# Design review: a minibinder against mitochondrial inner membrane protease subunit 2

An arginine on a helix, near a series of proline-rich loops, marked this site on mitochondrial inner membrane protease subunit 2 from Diaporthales. All structures here were computed, and each outcome reflects a prediction model's assessment of the interface rather than a measurement.

The target sequence, possibly one domain of the protein: MAFGAAWPWLRAKVSSPFTRDTARYLLICATWYPVCYFVESHVVGTTRVRGPSMYPYLNENYNETRFGYICLTWKLYAQQNLQRGMIVTFYNPMKPESMTIKRIIGLPGDVVHTKAPFPTPYIRVPPNHIWVEGDGTKSLDSNTYGPISIRLVQGKVTHILWPFRKAERVKWWEHQLPDRLTATR

The starting minibinder, 71 residues long: MKLYFVGYSIEERDDKNGKFYLIEGYYRSEDGSDYYMLFSFVLPENPDDDEEKREAFIESMKTIAEKYINI

Predicted complex (target, then binder):
């Protein structure tokens, strides 16, 4: 008796308004998935910072925690209006599939007094290139691989999102540029 | 000290903005045996496609060394 009565209930449950409404909401969410994927890919996304190269500004507790900072990265038109002090993400010229985060120190035309291991003491930044450095004392940056092409820039870091107690807008305009830089403008 | 252009490598890359060629220039001092990768250039087409373009690119790489590195 119970099994015979349960079969119509199972069909009714599959065809019920609740089941149809649930299926509709799932289809609507699936329609939005490509939009969200596109936005994360081309407009704005997150970047996890795990290395010591931006210490102490990013990963202040590098030696105390393995998680690192999570930052908001603006990707749309990221190669335009680059200014000194901005923090950018770019493809590492030495590791082509690796994304790197560094601070812009020099713009095209600037003369930079380099650090070791760069072989010459001075370099002028070529057109369409930027000189990038980490905030830390030991950083694999332009002092190792030279200026990078602006074409490699993928995003600008705009905010720190995690840890929440450090959450703030990145104020690149307040960054003190090194004396080693001779700006052209 | 002065650095001389000794060669380059080409790598085809692709990102959200399209396909491009990443070209890394290698430089060396007269006195040393070490090579330095000092420049990353991006071009929309492969300079090795035409012998005349390749020779012009190599000359531009040498000129860039004198103008931007050996200052």
């Amino acid at each position: 008796m119970a099994f015979g009565a349960a079969w119509p209930w199972l069909r009714a449950k599959v065809s019920s308004p609740f089941t149809r409404d649930t299926a509709r909401y799932l289809l609507i969410c699936a329609t939005w998935y490509p939009v969200c994927y596109f936005v994360e890919s081309h407009v704005v996304g997150t970047t996890r910072v795990r290395g010591p190269s931006m210490y102490p500004y990013l990963n202040e507790n590098y030696n105390e925690t393995r998680f690192g900072y999570i930052c908001l990265t603006w990707k749309l038109y990221a190669q335009q209006n680059l200014q000194r002090g901005m923090i950018v993400t770019f493809y590492n010229p030495m590791k082509p599939e690796s994304m790197t985060i560094k601070r812009i120190i020099g713009l095209p035309g600037d003369v930079v007094h380099t650090k070791a291991p760069f072989p010459t003491p001075y370099i002028r930044v070529p057109p369409n290139h930027i000189w990038v450095e980490g905030d830390g004392t030991k950083s694999l940056d332009s002092n190792t691989y030279g200026p990078i092409s602006i074409r490699l820039v993928q995003g600008k870091v705009t905010h720190i999102l995690w840890p929440f107690r450090k959450a703030e807008r990145v104020k690149w305009w307040e960054h003190q540029l090194p004396d080693r830089l001779t700006a052209t403008r | 000290m002065k650095l001389y252009f000794v060669g380059y490598s080409i790598e085809e890359r692709d990102d959200k903005n399209g396909k491009f060629y990443l070209i890394e220039g290698y430089y060396r001092s007269e006195d040393g045996s070490d090579y330095y990768m000092l420049f990353s250039f991006v071009l929309p087409e492969n300079p090795d496609d035409d012998e005349e373009k390749r020779e012009a690119f190599i000359e531009s790489m040498k000129t860039i060394a004198e103008k931007y590195i050996n200052i």

That arginine, target Arg151, initially met binder Asp15, Gly18, Phe20 and Val42. The binder's third strand ran past target Pro119, His129 and Pro147, and its C-terminal end lay along target Tyr122 to Pro127. A script chose the mutations, making each mutant from the best design so far, called the incumbent. All mutations were in the binder.

## 1. Aspartate 15 to asparagine, tyrosine 68 to histidine

Loop residue Asp15 formed a salt bridge with target Arg151 and a hydrogen bond with Gln154. Helical Tyr68 lay against target Arg124 to Pro127. Relative to the incumbent, the pair made the predicted interaction much weaker.

Asn15 lost both bonds, while His68 kept a backbone hydrogen bond to target Arg124 but left Val125. Binder Phe20 also parted from target Arg151. Lost charge pairing, a smaller ring or both could have been responsible.

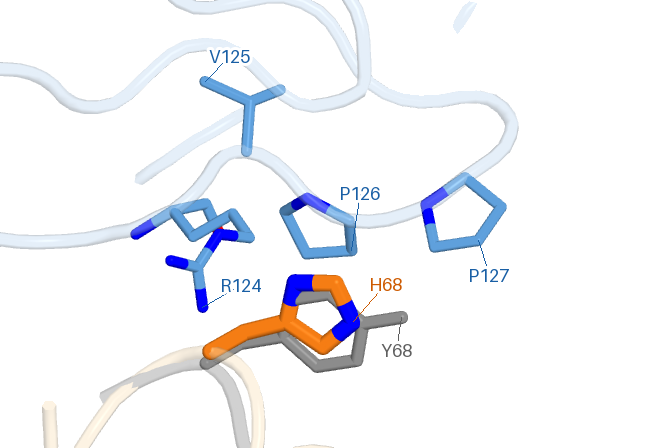
Tyrosine 68 to histidine beside target Arg124 to Pro127, with the old side chain gray, the new one orange and target residues blue. Here and below, any dashes link polar atoms that lie close in one sampled model; the discussion ignores those that don't recur across predictions.

## 2. Phenylalanine 20 to lysine, leucine 38 to glutamate

Phe20, in the second strand, touched target Arg151 and Leu152; Leu38, in the third, touched target Phe118 and Pro119. Per the model, these mutations probably lowered affinity sharply.

The mutant could not be placed reliably on the target. Lysine beside an arginine and glutamate against a nonpolar patch were both plausible causes.

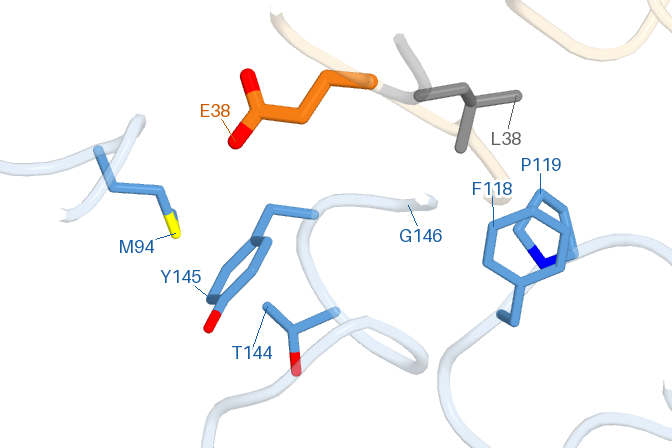
Leucine 38 to glutamate, overlaid on the incumbent's pose near target Phe118, Pro119 and Tyr145.

## 3. Valine 42 to proline

Val42, in the third strand, rested against target Arg151. The proline mutant was predicted to bind less avidly than the incumbent.

Pro42 still touched that arginine, so the contacts did not explain the loss. Proline lacks an amide hydrogen and restricts the backbone, which may have strained the strand.

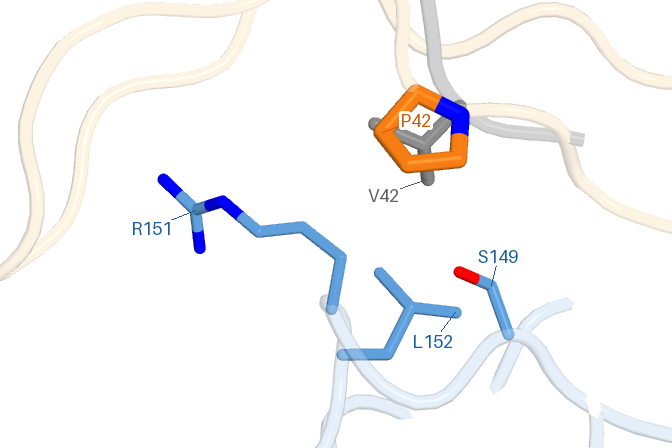
Valine 42 to proline beside target Ser149, Arg151 and Leu152.

## 4. Asparagine 17 to aspartate, tyrosine 36 to isoleucine

Loop residue Asn17 grazed target Gln79 and Arg151, and third-strand Tyr36 leaned on target Pro119. Predicted affinity was greatly diminished versus the incumbent.

No dependable arrangement of the complex emerged. Removing a ring from the proline or adding charge to the loop may have mattered, but the two could not be separated.

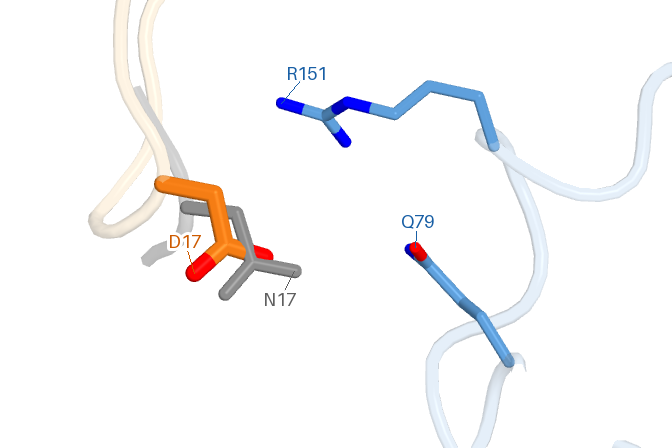
Asparagine 17 to aspartate, overlaid on the incumbent's pose near target Gln79 and Arg151.

## 5. Glutamate 11 to aspartate

Glu11, in the first strand, contacted target Pro96. This mutant was expected to bind about as well as the incumbent.

Aspartate kept the charge but, one methylene shorter, hardly reached the proline. That contact apparently contributed little.

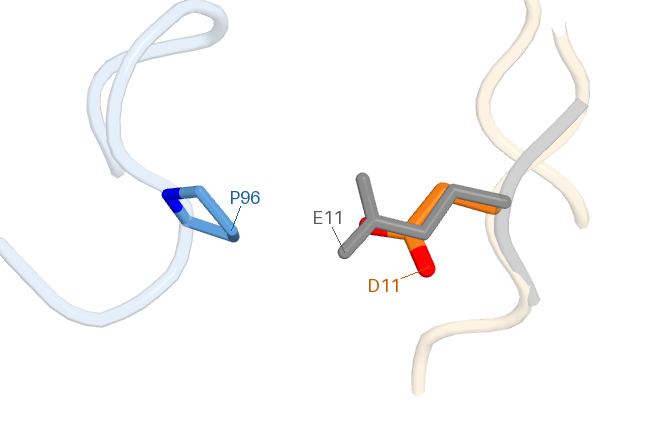
Glutamate 11 to aspartate beside target Pro96.

## 6. Leucine 3 to isoleucine, lysine 16 to threonine

First-strand Leu3 touched target Pro119 and Thr120. Loop residue Lys16 touched target His42 and hydrogen-bonded to the backbone of target Gln154. Modelled affinity was retained from the incumbent.

Both replacements preserved the packing, but Thr16 dropped the hydrogen bond, which therefore looked dispensable.

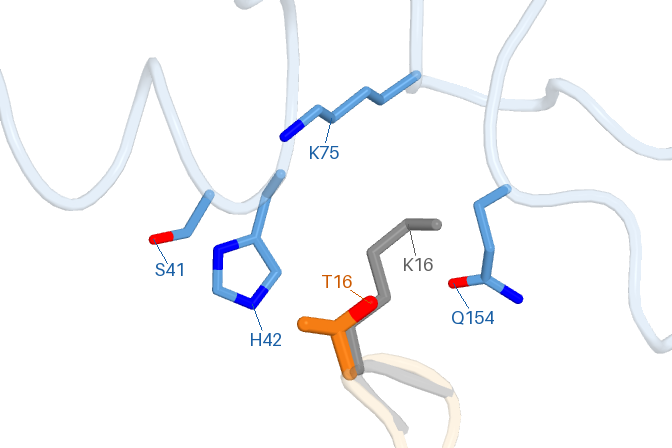
Lysine 16 to threonine among target Ser41, His42, Lys75 and Gln154.

## 7. Phenylalanine 39 to leucine

Phe39, in the third strand, sat against target Ile123, Pro126 and Pro147. Leucine made the predicted interaction stronger, and this mutant became the incumbent.

Of those partners, Leu39 kept only Pro147, so added contact did not explain the gain. A smaller, aliphatic side chain may have fitted more comfortably than a rigid ring.

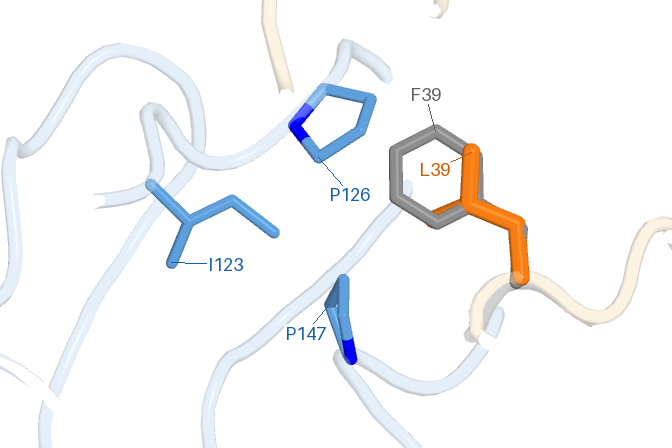
Phenylalanine 39 to leucine beside target Ile123, Pro126 and Pro147.

## 8. Leucine 3 to phenylalanine, glutamate 11 to tyrosine

Leu3 lay on target Pro119 and Thr120, while Glu11 now only brushed target Pro96. The computed binding outlook was positive, and both mutations were carried forward.

Phe3 kept the same partners, and Tyr11 found no lasting contact. Binder Met37 left target Met94 and gained Phe118 and Pro119, while binder Leu22 and Tyr36 lost their contacts with target Leu152 and Pro119, respectively. Aromatic rings often sit well on proline, which might favor Phe3, but neither mutation was tested alone.

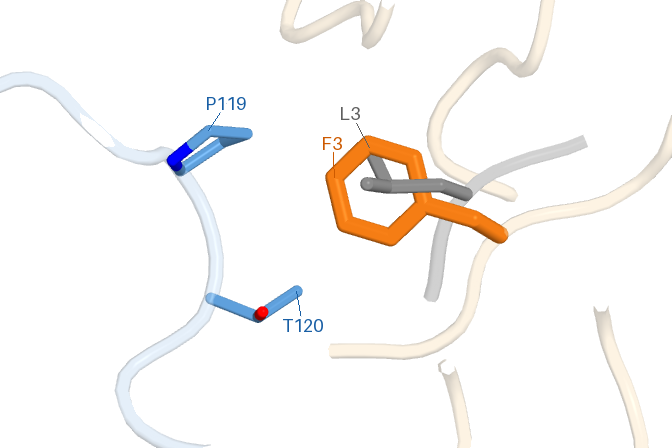
Leucine 3 to phenylalanine beside target Pro119 and Thr120.

## 9. Serine 29 to arginine, aspartate 34 to serine

Neither second-strand Ser29 nor loop residue Asp34 touched the target consistently. Per the model, the mutations probably did not alter affinity.

The replacements also stayed clear, suggesting that the shift in charge was too remote to matter.

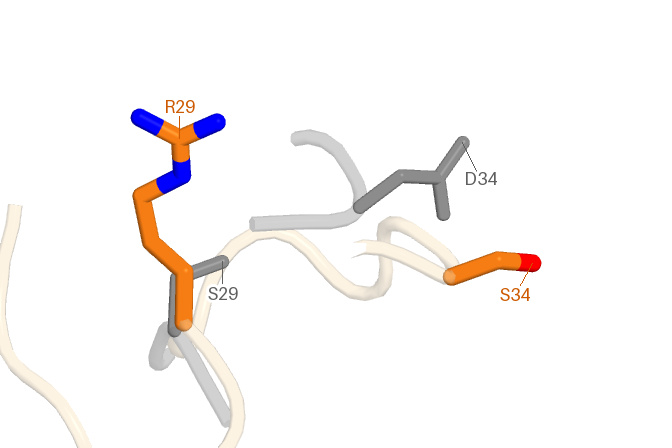
Serine 29 to arginine and aspartate 34 to serine, with no target residue near enough to draw.

## 10. Isoleucine 71 to valine

The terminal Ile71 nestled against target Val111, Tyr122, Ile123 and Arg124. Valine left predicted binding essentially unchanged, and the incumbent kept isoleucine.

Val71 reached only target Ile123 and Arg124, while binder Asp15 gained packing against target Gln154. A slightly smaller nonpolar side chain seemed sufficient here.

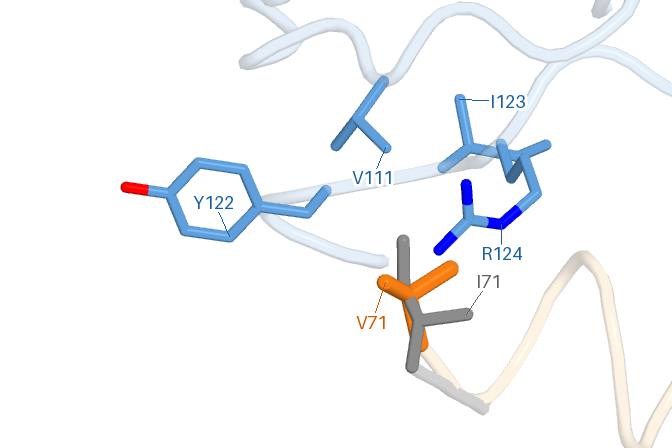
Isoleucine 71 to valine beside target Val111 and Tyr122 to Arg124.

## 11. Tyrosine 68 to arginine, isoleucine 71 to arginine

Together, Tyr68 and Ile71 covered target Val111 and the stretch from Tyr122 to Pro127. This mutant was predicted to bind far less avidly than the incumbent.

The model found no convincing placement for it. Positive charges plausibly suited neither this largely nonpolar surface nor target Arg124, though each mutation's share was unknown.

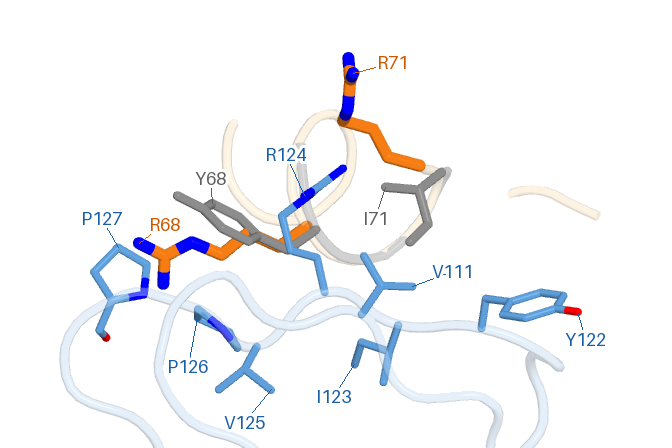
Tyrosine 68 and isoleucine 71 to arginine, overlaid on the incumbent's pose beside target Val111 and Tyr122 to Pro127.

## 12. Serine 40 to asparagine

Ser40, in the third strand, hydrogen-bonded through its backbone to target His129. Predicted affinity stayed at about the incumbent's level, and serine remained.

Asn40 kept that bond and added contact with target Pro93. The swap was presumably tolerated because the bond did not use the side chain.

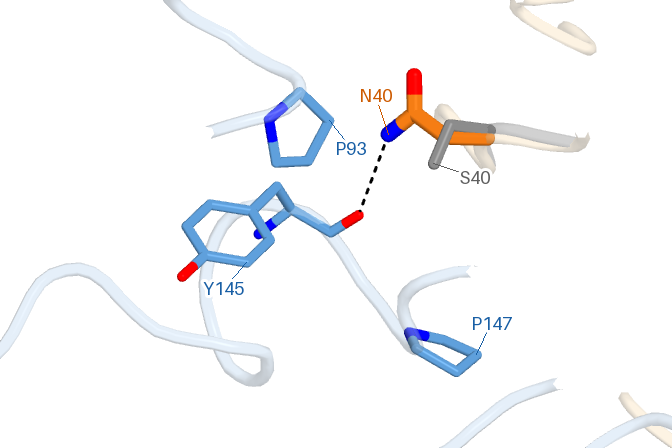
Serine 40 to asparagine near target Pro93, Tyr145 and Pro147.

## 13. Leucine 39 to histidine, serine 40 to asparagine

Leu39 skimmed target Gly146 and Pro147, and Ser40 held its backbone bond to target His129. Relative to the incumbent, the pair made the modelled interaction weaker.

His39 touched target Pro126 and Pro147. Asn40 kept the bond, touched target Pro93 and added a hydrogen bond to the backbone of target Tyr145. Since Asn40 alone had been neutral, histidine was the likelier cause, perhaps because a polar ring fitted poorly between prolines.

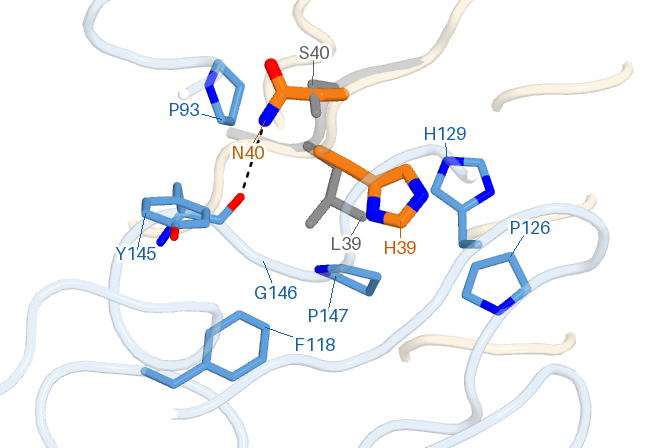
Leucine 39 to histidine and serine 40 to asparagine near target Pro93, Pro126, His129, Tyr145 and Pro147.

## 14. Serine 29 to arginine

Ser29 had no stable partner on the target. With arginine alone, the computed binding outlook was neutral.

Arg29 found no partner either, agreeing with mutant 9 and suggesting that this position lay outside the interface.

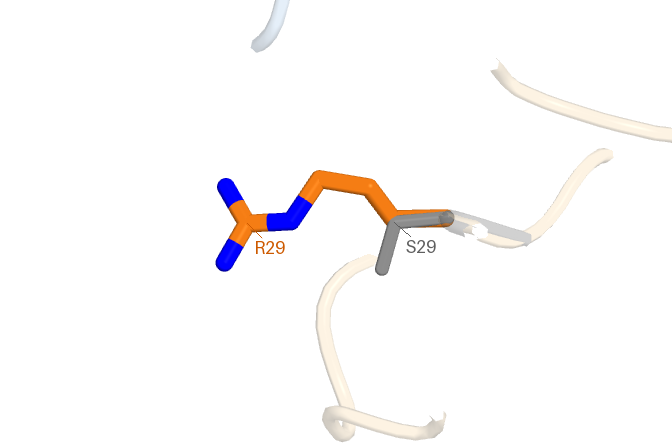
Serine 29 to arginine, with no target residue close enough to show.

## 15. Leucine 39 to isoleucine

Leu39 made only glancing contact with target Gly146 and Pro147. Per the model, isoleucine probably did not change affinity, and leucine stayed.

Ile39 settled against target Pro147. The position appeared to accept a medium aliphatic side chain with either branching pattern.

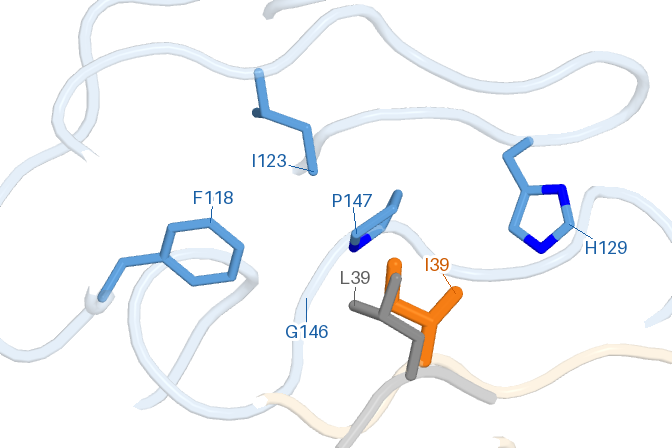
Leucine 39 to isoleucine near target Ile123, Gly146 and Pro147.

## 16. Arginine 13 to leucine

Arg13, in the first strand, lay against target Pro96. Leucine weakened predicted binding.

Leu13 still touched that proline, now joined by binder Tyr11 and Leu22, but the backbone of binder Gly18 lost its hydrogen bond to target Arg151. Arg13 may have helped position the loop bearing Gly18, a role that extra nonpolar contact did not replace.

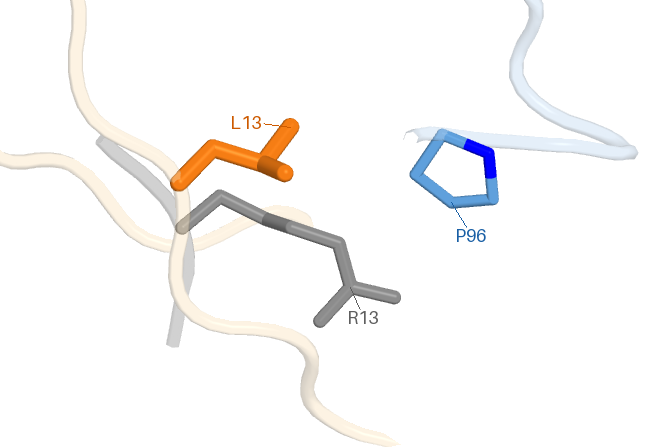
Arginine 13 to leucine beside target Pro96.

## 17. Methionine 37 to aspartate, isoleucine 71 to valine

Third-strand Met37 spanned target Phe118 to Thr120, and Ile71 touched target Val111 and Tyr122 to Arg124. The mutant was expected to bind less avidly than the incumbent.

Asp37 merely grazed target Tyr145, although binder Tyr36 and Leu38 took up contacts on the vacated patch. Val71 behaved as in mutant 10, where it was neutral. The loss therefore probably came from replacing a long nonpolar side chain with a short charged one.

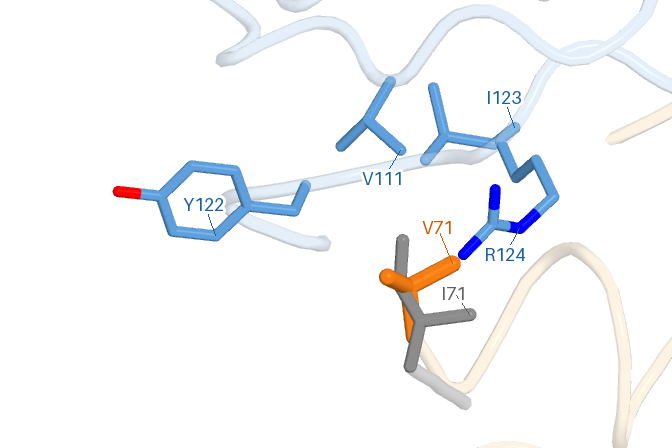
Isoleucine 71 to valine near target Val111, Tyr122, Ile123 and Arg124.

## 18. Asparagine 17 to aspartate, serine 40 to leucine

Asn17 lightly touched target Gln79 and Arg151, and the Ser40 backbone bonded to target His129. Computed affinity was diminished versus the incumbent.

Those contacts persisted, and Leu40 reached target Pro93. Binder Asp15 switched its hydrogen bond from target Gln154 to Tyr91, and binder Arg13 left target Pro96. Asp17, also present in mutant 4, may have disturbed the loop by repelling Asp15, but it was never isolated.

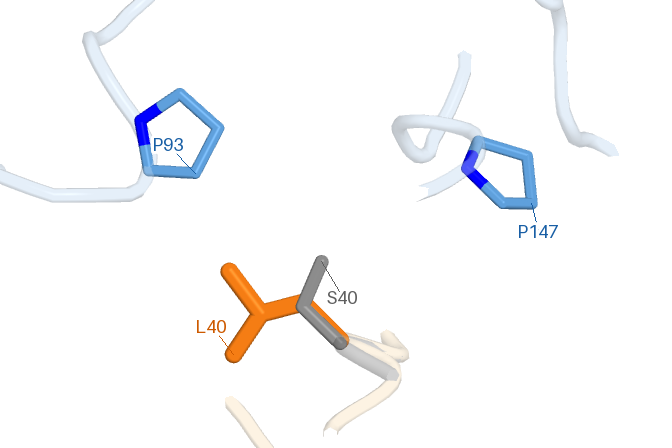
Serine 40 to leucine beside target Pro93 and Pro147.

## The final design

Mutant 8 was the best overall, with predicted binding far better than the start's. It carried leucine 3 to phenylalanine, glutamate 11 to tyrosine and phenylalanine 39 to leucine, and its interface was modelled with confidence.

Its sequence: MKFYFVGYSIYERDDKNGKFYLIEGYYRSEDGSDYYMLLSFVLPENPDDDEEKREAFIESMKTIAEKYINI

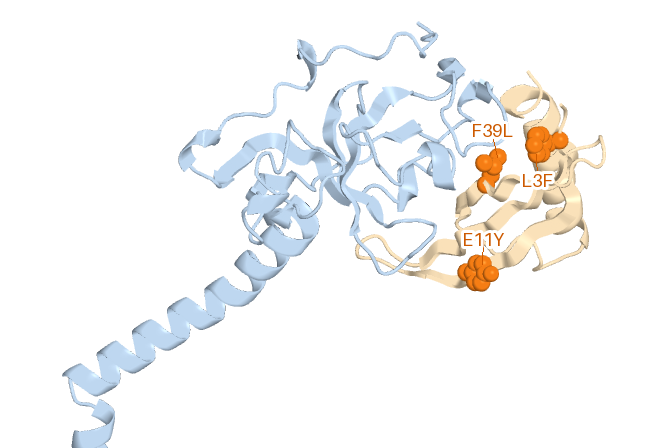
The final complex, with the target pale blue, the binder pale orange and side chains differing from the start as orange spheres.

## What this target wanted from a binder

Around target Arg151, the predictions favored keeping an acidic residue at binder position 15, the Gly18 backbone bond, and nonpolar packing from Phe20 and Val42. Arginine was preferred to leucine at position 13.

Elsewhere they favored nonpolar cover: binder Phe3 and Met37 over the target's Pro119 loop, and binder Tyr68 and Ile71 along target Tyr122 to Pro127, with valine acceptable at 71. Position 39 did best with leucine or isoleucine, and position 40 bonded to target His129 through its backbone, with serine or asparagine alike.

The predictions argued against proline at 42, the rings tried at 39 and, probably, aspartate at 37. Charged residues at 17, 20, 38, 68 and 71, and asparagine at 15 with histidine at 68, also looked unfavorable, though only in paired mutations. Extra contacts alone were a poor guide to predicted affinity; side chain size and polarity appeared to matter more.